# Reshaping a nanobody against the helices of Cmr5

A tyrosine stands out on one helix of Cmr5, its aromatic ring flanked by arginines on a surface that also mixes glutamates with small greasy side chains. Cmr5 is a bacterial protein associated with type III-B CRISPR systems, and here it was the target for a 113-residue nanobody. Every structure and binding effect described below was predicted by computer, not measured.

The target sequence: MKNIDLACAECGNKLAEIEGLEASLVNETLAVLLEQGLYSMFLFLESRGSIRKDPAKKMGQNIFSFLKDQISDIGTEDNALNSIRKNFQNDPAKLFWGKDITEKALVYARYHIRAKVKDKKNELESP

The starting nanobody: DVQLQASGGGSVQAGGSLRLSCVASQNIEDFVLMGWYRQVPGSQRERVALIIDDQIYYAGSVEGRFTISRDNAKNSIYLQMNNLKPEDSAVYYCRALDLGSYWGQGTQVTVSS

Here is the predicted structure of the unmutated complex.
Amino acid sequence: MKNIDLACAECGNKLAEIEGLEASLVNETLAVLLEQGLYSMFLFLESRGSIRKDPAKKMGQNIFSFLKDQISDIGTEDNALNSIRKNFQNDPAKLFWGKDITEKALVYARYHIRAKVKDKKNELESP
Amino acid sequence: DVQLQASGGGSVQAGGSLRLSCVASQNIEDFVLMGWYRQVPGSQRERVALIIDDQIYYAGSVEGRFTISRDNAKNSIYLQMNNLKPEDSAVYYCRALDLGSYWGQGTQVTVSS
């Protein structure tokens, strides 16, 4: 098992590089995670439509891939909803851990996005 | 190190109002999120209200009754709680989140029927 802080940072950076991903979608994802948990977060991401569909799908794929790397016994399911339903529902410690590291990855994503917005502002305001 | 000082709890009758305050030891614009959680004995802390950038999120059980707000100049967030119900009785904690997670000491809210 690798350094979890570095793994969260790497996941967050990958999320921030998703084309078309807006800070508001990351914020909504974090809010759903914190209120309703990991399963609801993935369901929220799968339910996005219109211009958010592709960024939300890529978010979910990256987060699920991250969870597969960090959590043993995640099963062999190819999608997050099936994996959580089958392998997490009766394991509160695994659900708590998955929620915790996903929260941290989303915080890293927000820092990367915030840094990009700040740099863009400085370019527009500088002579 | 980040310190959060929560205050404003107390006892009120059902239907009453309270206003909670949380003062941070640093510029609150630096956090990814701030918010309020609550906990009854024997349960996990539950999210009540969050501010993330300019976006505000409420638990369904408090939406329409509670209002979270922020004053960057005072490094503070607030929770205005209206139409309080006995099930709102809990210890309320403010939270700030960046790469670390920081909690205030809590303030007791007691709503009598």
């Amino acid at each position: 098992m690798k350094n979890i802080d570095l793994a969260c940072a790497e996941c967050g950076n990958k999320l921030a590089e998703i084309e078309g991903l807006e800070a508001s979608l990351v914020n909504e994802t974090l809010a759903v995670l914190l209120e309703q948990g990991l399963y609801s977060m993935f369901l929220f991401l799968e339910s996005r439509g219109s211009i958010r569909k592709d960024p939300a799908k890529k978010m979910g794929q990256n987060i699920f891939s991250f969870l597969k790397d960090q959590i043993s016994d995640i099963g062999t399911e190819d999608n997050a909803l099936n994996s959580i339903r089958k392998n997490f529902q009766n394991d509160p410690a695994k659900l708590f851990w998955g929620k915790d590291i996903t929260e941290k990855a989303l915080v890293y994503a927000r820092y990367h996005i915030r840094a990009k917005v700040k740099d863009k502002k400085n370019e527009l305001e500088s002579p | 190190d980040v310190q959060l000082q929560a205050s404003g709890g107390g006892s009120v009758q059902a239907g009453g109002s309270l206003r909670l305050s949380c003062v941070a030891s640093q510029n609150i614009e630096d956090f990814v999120l701030m918010g309020w959680y609550r906990q009854v004995p024997g349960s996990q802390r539950e999210r009540v209200a969050l501010i993330i950038d300019d976006q505000i999120y409420y638990a369904g059980s408090v939406e329409g009754r509670f209002t979270i707000s922020r004053d960057n100049a005072k490094n503070s967030i607030y929770l205005q709680m209206n139409n309080l119900k006995p099930e709102d009785s809990a210890v309320y904690y403010c939270r700030a989140l960046d790469l670390g997670s920081y909690w205030g000491q809590g303030t007791q809210v007691t709503v009598s029927s």

Residues are numbered sequentially along each chain, not by an antibody scheme. The nanobody began with CDR2 against the target's Ser24 to Glu35 stretch, CDR3 against Glu103 to Tyr111, and CDR1 touching both helical segments. A script chose the replacements, building each mutant on the running best.

## Aspartate 30 to glutamate

The binder's Asp30, in CDR1, only grazed the target's Tyr111 and Arg114. So here's the deal with the glutamate mutant: it was predicted to bind about the same, and the starting design stayed. Glu30 brushed the same residues, so the extra reach apparently found nothing to hold.

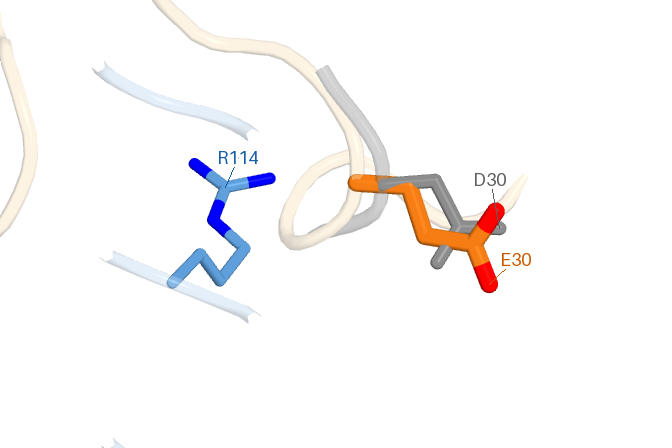
Aspartate 30 to glutamate near the target's Arg114, with the old side chain in gray, the new one in orange and target residues in blue. Throughout, dashed lines are the polar contacts of just the one model drawn; a bond that most other predictions lack is treated as absent in the text.

## Leucine 97 to arginine

Leu97, in CDR3, rested against the target's Glu103 and Val107. With arginine there, predicted engagement improved greatly, and this mutant became the running best.

Arg97 formed a salt bridge with Glu103 while still touching Val107, and the binder's Asp30 gained a backbone hydrogen bond to Tyr111. Leucine had put a hydrocarbon against a charged group. Arginine probably suited both neighbors, offering its charged tip to the glutamate and its nonpolar stem to the valine.

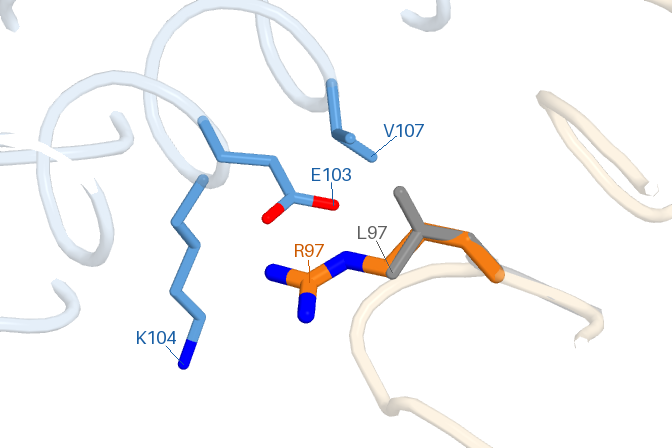
Leucine 97 to arginine, with the target's Glu103, Lys104 and Val107.

## Leucine 99 to isoleucine

Leu99, also in CDR3, lay against the target's Tyr108 and Tyr111. Isoleucine retained about the same predicted affinity and was not adopted. It met the same rings, which suggests that either hydrophobic shape could serve.

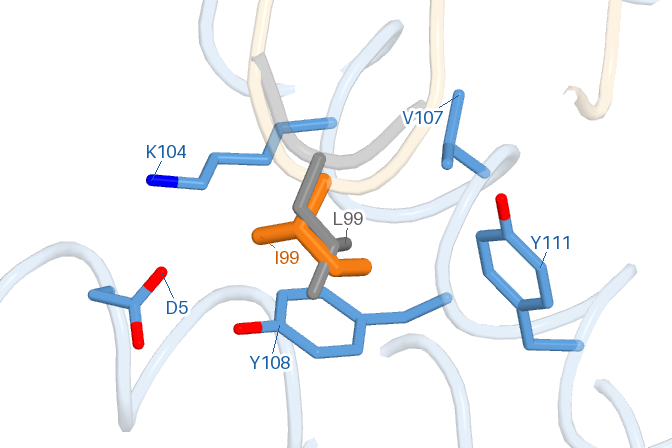
Leucine 99 to isoleucine, with target residues including Val107, Tyr108 and Tyr111.

## Isoleucine 52 to methionine

Ile52, in CDR2, touched the target's Asn27 and Leu30. The methionine mutant was predicted to bind about as well, so isoleucine stayed. Met52 also reached Ala31, but that small addition may have been offset by the cost of ordering a more flexible side chain.

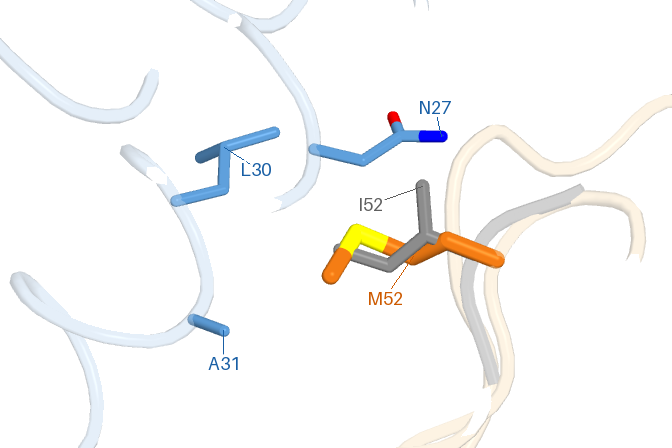
Isoleucine 52 to methionine beside the target's Asn27, Leu30 and Ala31.

## Leucine 50 to tyrosine, tyrosine 57 to lysine and arginine 97 to histidine

In CDR2, Leu50 touched the target's Ala31 and Leu34, while Tyr57 covered Glu28 and Ala31 and hydrogen-bonded to the Glu28 backbone. Arg97 held its salt bridge to Glu103.

Predicted engagement fell far below the running best, and the mutant was dropped. It could not be placed reliably on the target, and this result alone could not apportion blame among the replacements.

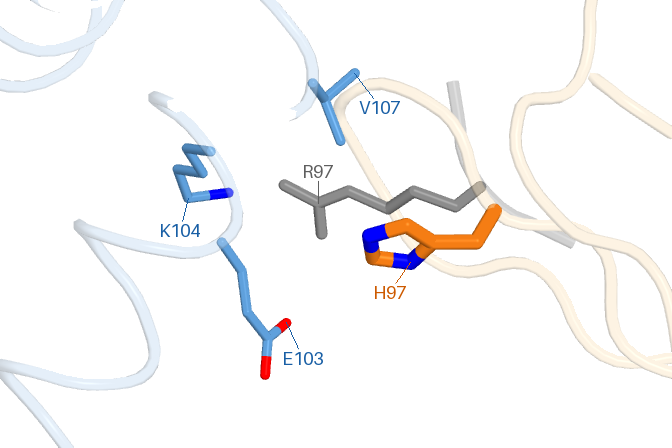
Arginine 97 to histidine, with the target's Glu103, Lys104 and Val107.

## Arginine 97 to tyrosine

Here only Arg97, the partner of the target's Glu103 and Val107, was replaced. Predicted affinity dropped sharply, so arginine stayed.

Tyr97 still touched Val107, but the salt bridge was gone. The binder's Asp98 gained a hydrogen bond to Tyr111, while CDR1 lost backbone hydrogen bonds to Tyr111 and Arg114. A neutral ring seemed a poor substitute for a positive charge.

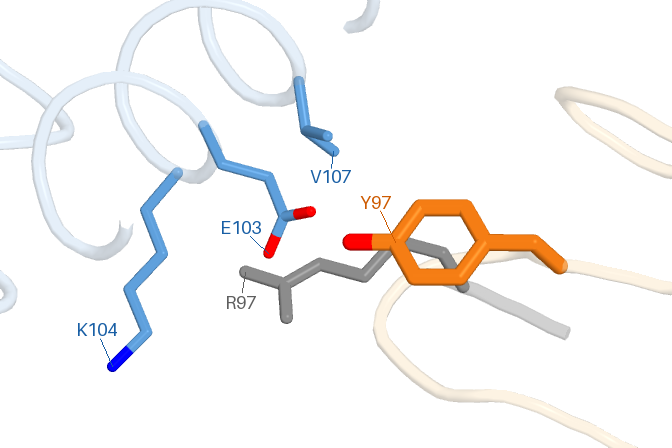
Arginine 97 to tyrosine, with the target's Glu103, Lys104 and Val107.

## Aspartate 98 to isoleucine

Asp98, in CDR3, leaned on the target's Tyr111. The isoleucine mutant was predicted to bind far worse and was set aside. No trustworthy arrangement of the complex emerged. So modest a contact does not explain the loss, though the aspartate may have helped shape the loop.

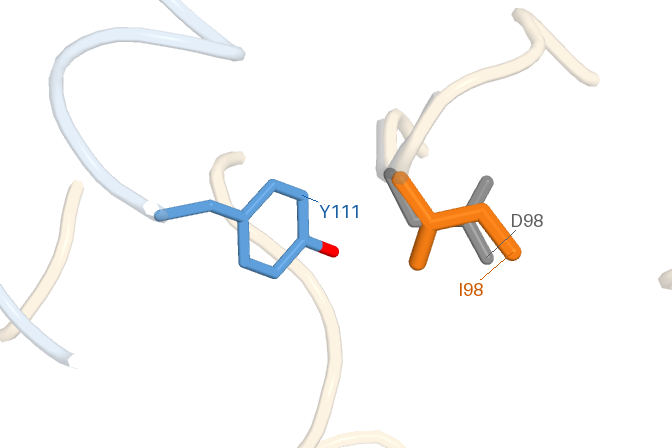
Aspartate 98 to isoleucine near the target's Tyr111.

## Tyrosine 57 to arginine

Tyr57 lay over the target's Glu28 and Ala31, with its hydrogen bond to the Glu28 backbone. Arginine reduced predicted engagement, and the running best stood.

Arg57 kept Ala31 and made a salt bridge with Glu35, but left Glu28. Contacts shifted elsewhere too: the binder's Leu33 gained the target's Leu30, for example, while Gln55 lost Ser24 and Arg97 lost Val107. The new salt bridge probably could not make up for removing a flat ring from the helix.

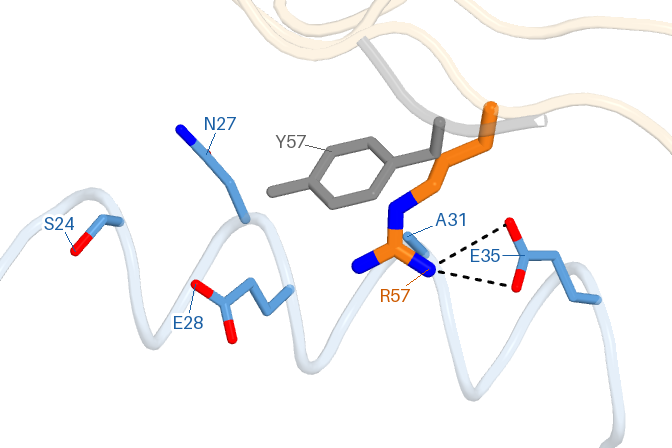
Tyrosine 57 to arginine, with target residues including Glu28, Ala31 and Glu35.

## Glutamine 55 to tryptophan, arginine 95 to glycine and leucine 99 to glycine

Gln55, in CDR2, touched the target's Ser24 and hydrogen-bonded to Asn27. In CDR3, Arg95 paired with Glu103, and Leu99 met Tyr108 and Tyr111.

Predicted affinity diminished greatly, and nothing was carried forward. The mutant had no dependable binding position. The glycines removed a charge and a hydrophobic contact, and tryptophan added bulk at a polar spot, so any of these could have contributed.

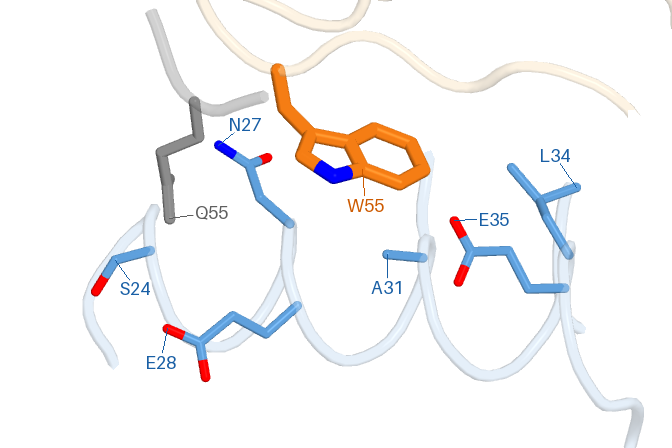
Glutamine 55 to tryptophan, with target residues including Ser24, Asn27 and Glu28.

## Valine 32 to aspartate, leucine 50 to valine and arginine 97 to lysine

Val32, in CDR1, nestled against the target's Val107, Arg110 and Tyr111. Leu50 touched Ala31 and Leu34, and Arg97 bridged to Glu103.

This mutant was predicted to bind far worse and was discarded, again without a credible placement. Putting a charge into Val32's snug spot was a plausible cause, but no replacement was isolated, so whether lysine could stand in for Arg97 remained open.

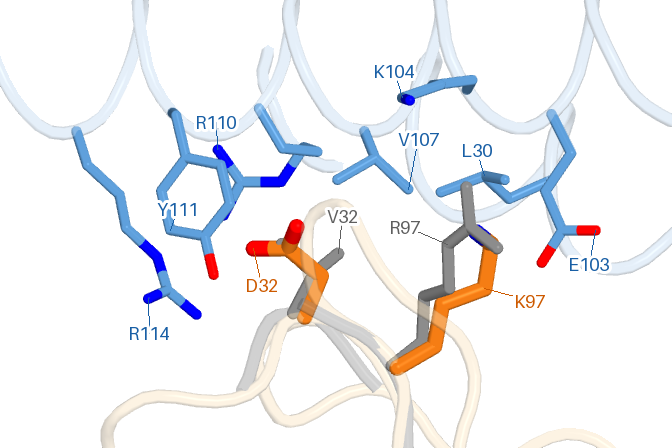
Valine 32 to aspartate and arginine 97 to lysine, laid onto the earlier design's pose, with target residues including Glu103, Val107, Arg110 and Tyr111.

## Phenylalanine 31 to glutamate

Phe31, in CDR1, made a backbone hydrogen bond to the target's Arg114. Glutamate cut predicted engagement steeply, and phenylalanine stayed.

Glu31 only skimmed Tyr111 and Arg114, and the hydrogen bond disappeared. Since any residue can supply a backbone, the ring may have mattered by holding the loop in position.

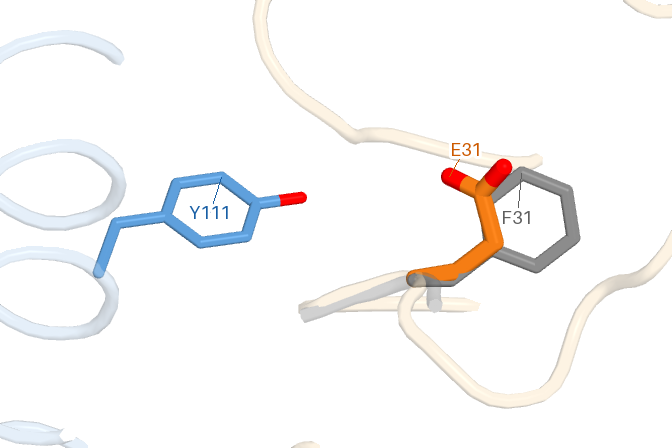
Phenylalanine 31 to glutamate near the target's Tyr111.

## Arginine 97 to histidine

Histidine now replaced Arg97, with its contacts to the target's Glu103 and Val107, as the sole change. Predicted affinity was far below the running best, and the mutant was dropped.

The complex could not be modelled with confidence. Histidine is shorter and mostly neutral, so it probably could not sustain the salt bridge. This replacement alone could have accounted for the earlier triple mutant that contained it.

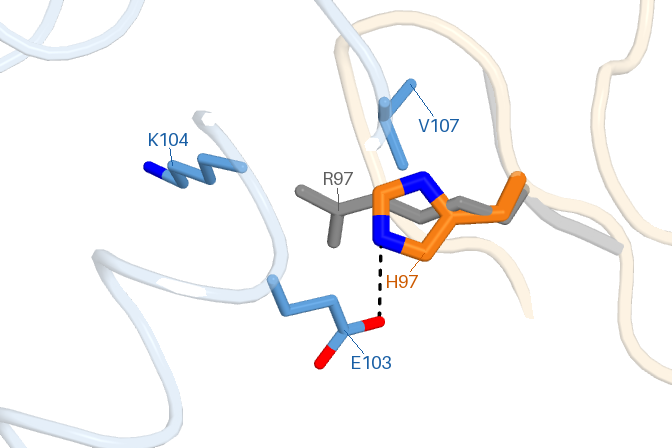
Arginine 97 to histidine as a single replacement, with the target's Glu103, Lys104 and Val107.

## Aspartate 30 to histidine, valine 32 to isoleucine and leucine 33 to isoleucine

In CDR1, Asp30 had a backbone hydrogen bond to the target's Tyr111, Val32 touched Val107, Arg110 and Tyr111, and Leu33 hardly reached Leu34. The mutant was predicted to bind better and became the running best.

His30 made backbone hydrogen bonds to Tyr111 and Arg114, Ile32 extended its packing to Arg114, and Ile33 settled against Leu30 and Leu34. Some contacts lapsed, including the binder's Asp53 hydrogen bond to Asn27 and Arg97's contact with Val107. CDR1 apparently fitted more closely overall, though no single replacement could be credited.

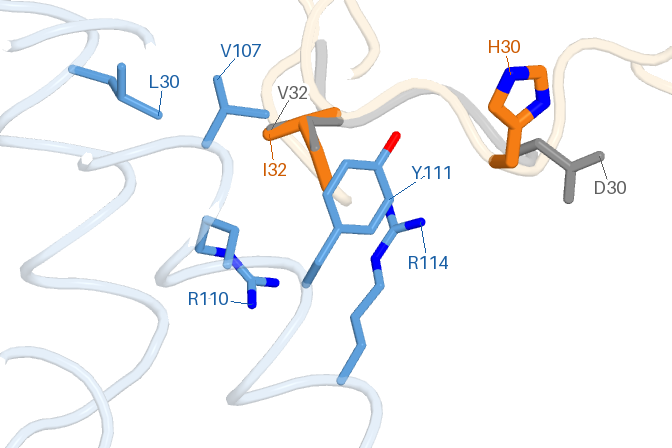
Valine 32 to isoleucine and aspartate 30 to histidine, with the target's Leu30, Val107, Arg110, Tyr111 and Arg114.

## Phenylalanine 31 to glutamate, revisited

In the remodelled loop, Phe31 still hydrogen-bonded through its backbone to the target's Arg114. Predicted engagement with glutamate was again greatly reduced, so the running best stood.

Glu31 made no lasting target contact. The binder's Ile33 gained Glu103 and Val107, but Ile32 lost Arg114 and Leu99 lost Tyr111. Those wider shifts fitted the idea that phenylalanine supported the loop.

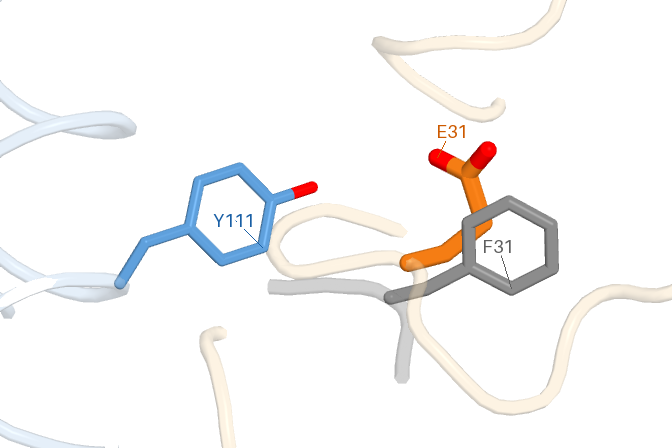
Phenylalanine 31 to glutamate in the remodelled CDR1, near the target's Tyr111.

## Tyrosine 57 to phenylalanine

By now Tyr57 lay across the target's Asn27, Glu28 and Ala31, without its earlier hydrogen bond. Phenylalanine improved predicted affinity, and this mutant became the running best.

Phe57 touched the same residues, so the contacts alone did not explain the gain. Together with the arginine result, it suggested that the ring did the useful work, and that a hydroxyl with no target partner was a liability.

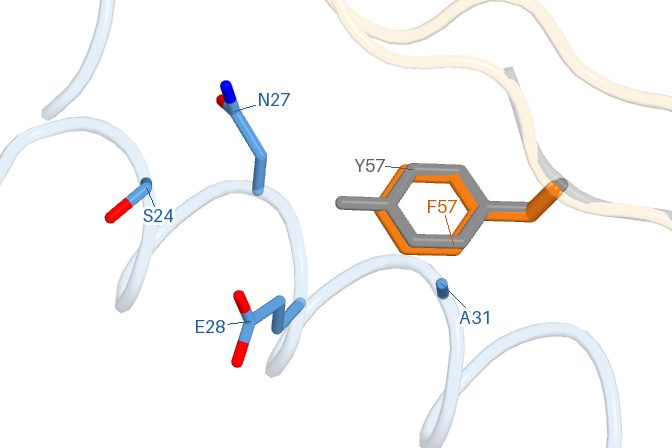
Tyrosine 57 to phenylalanine, with the target's Ser24, Asn27, Glu28 and Ala31.

## Tyrosine 58 to methionine

Tyr58, in CDR2, made only glancing contact with the target's Glu35. The methionine mutant was predicted to bind about the same and was not kept. Met58 had no consistent target contact, and the binder's Asp53 stopped packing against Arg110. Position 58 was probably too peripheral to matter much.

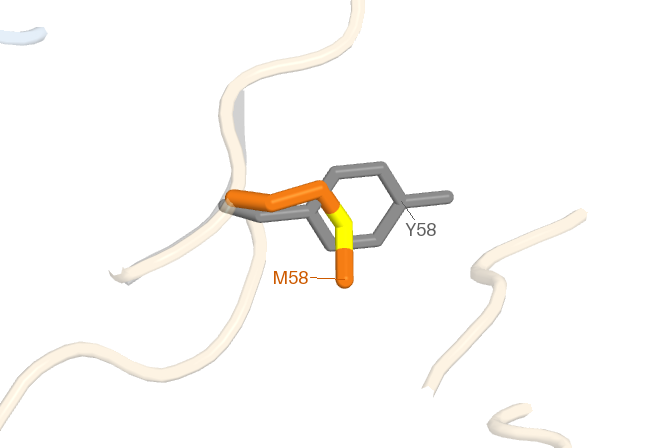
Tyrosine 58 to methionine, with no target residue close enough to be drawn.

## What Cmr5 wanted from a binder

The best design carried arginine 97, histidine 30, isoleucines 32 and 33, and phenylalanine 57. It was predicted to bind far better than the start, with a confidently modelled interface.

The final nanobody: DVQLQASGGGSVQAGGSLRLSCVASQNIEHFIIMGWYRQVPGSQRERVALIIDDQIFYAGSVEGRFTISRDNAKNSIYLQMNNLKPEDSAVYYCRARDLGSYWGQGTQVTVSS

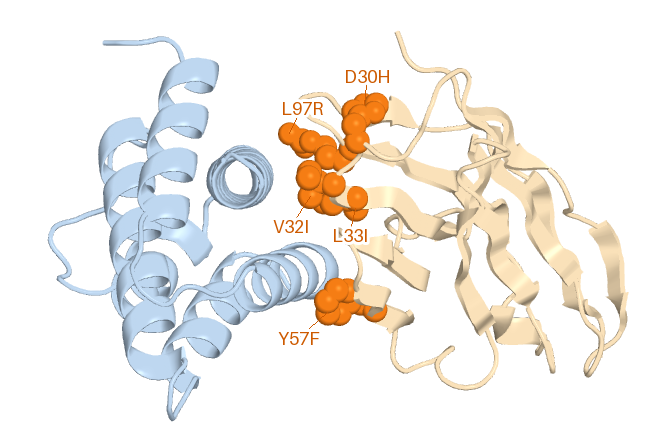
The final complex, with the target in pale blue, the binder in pale orange and side chains that differ from the start as orange spheres.

The predictions favored a long, positive side chain at binder position 97, where arginine joined Arg95 in pairing with the target's Glu103. At 57 they favored a plain aromatic ring over Asn27, Glu28 and Ala31. In CDR1 they favored keeping Phe31 and adopting His30, Ile32 and Ile33 as a set, with backbone hydrogen bonds to Tyr111 and Arg114 and hydrophobic packing on both helical segments.

Hydrophobic side chains at binder positions 52 and 99 tolerated conservative swaps. The binder's Asp53 paired with Arg110 and Arg114, Gln55 hydrogen-bonded to Asn27, and Leu50 touched Leu34, though none was tested alone.

The predictions argued against tyrosine or histidine at 97, glutamate at 31, isoleucine in place of Asp98, and arginine at 57. A nearby opposite charge on the target was not enough to justify a charged replacement: it paid off at 97, but not where it displaced an aromatic ring.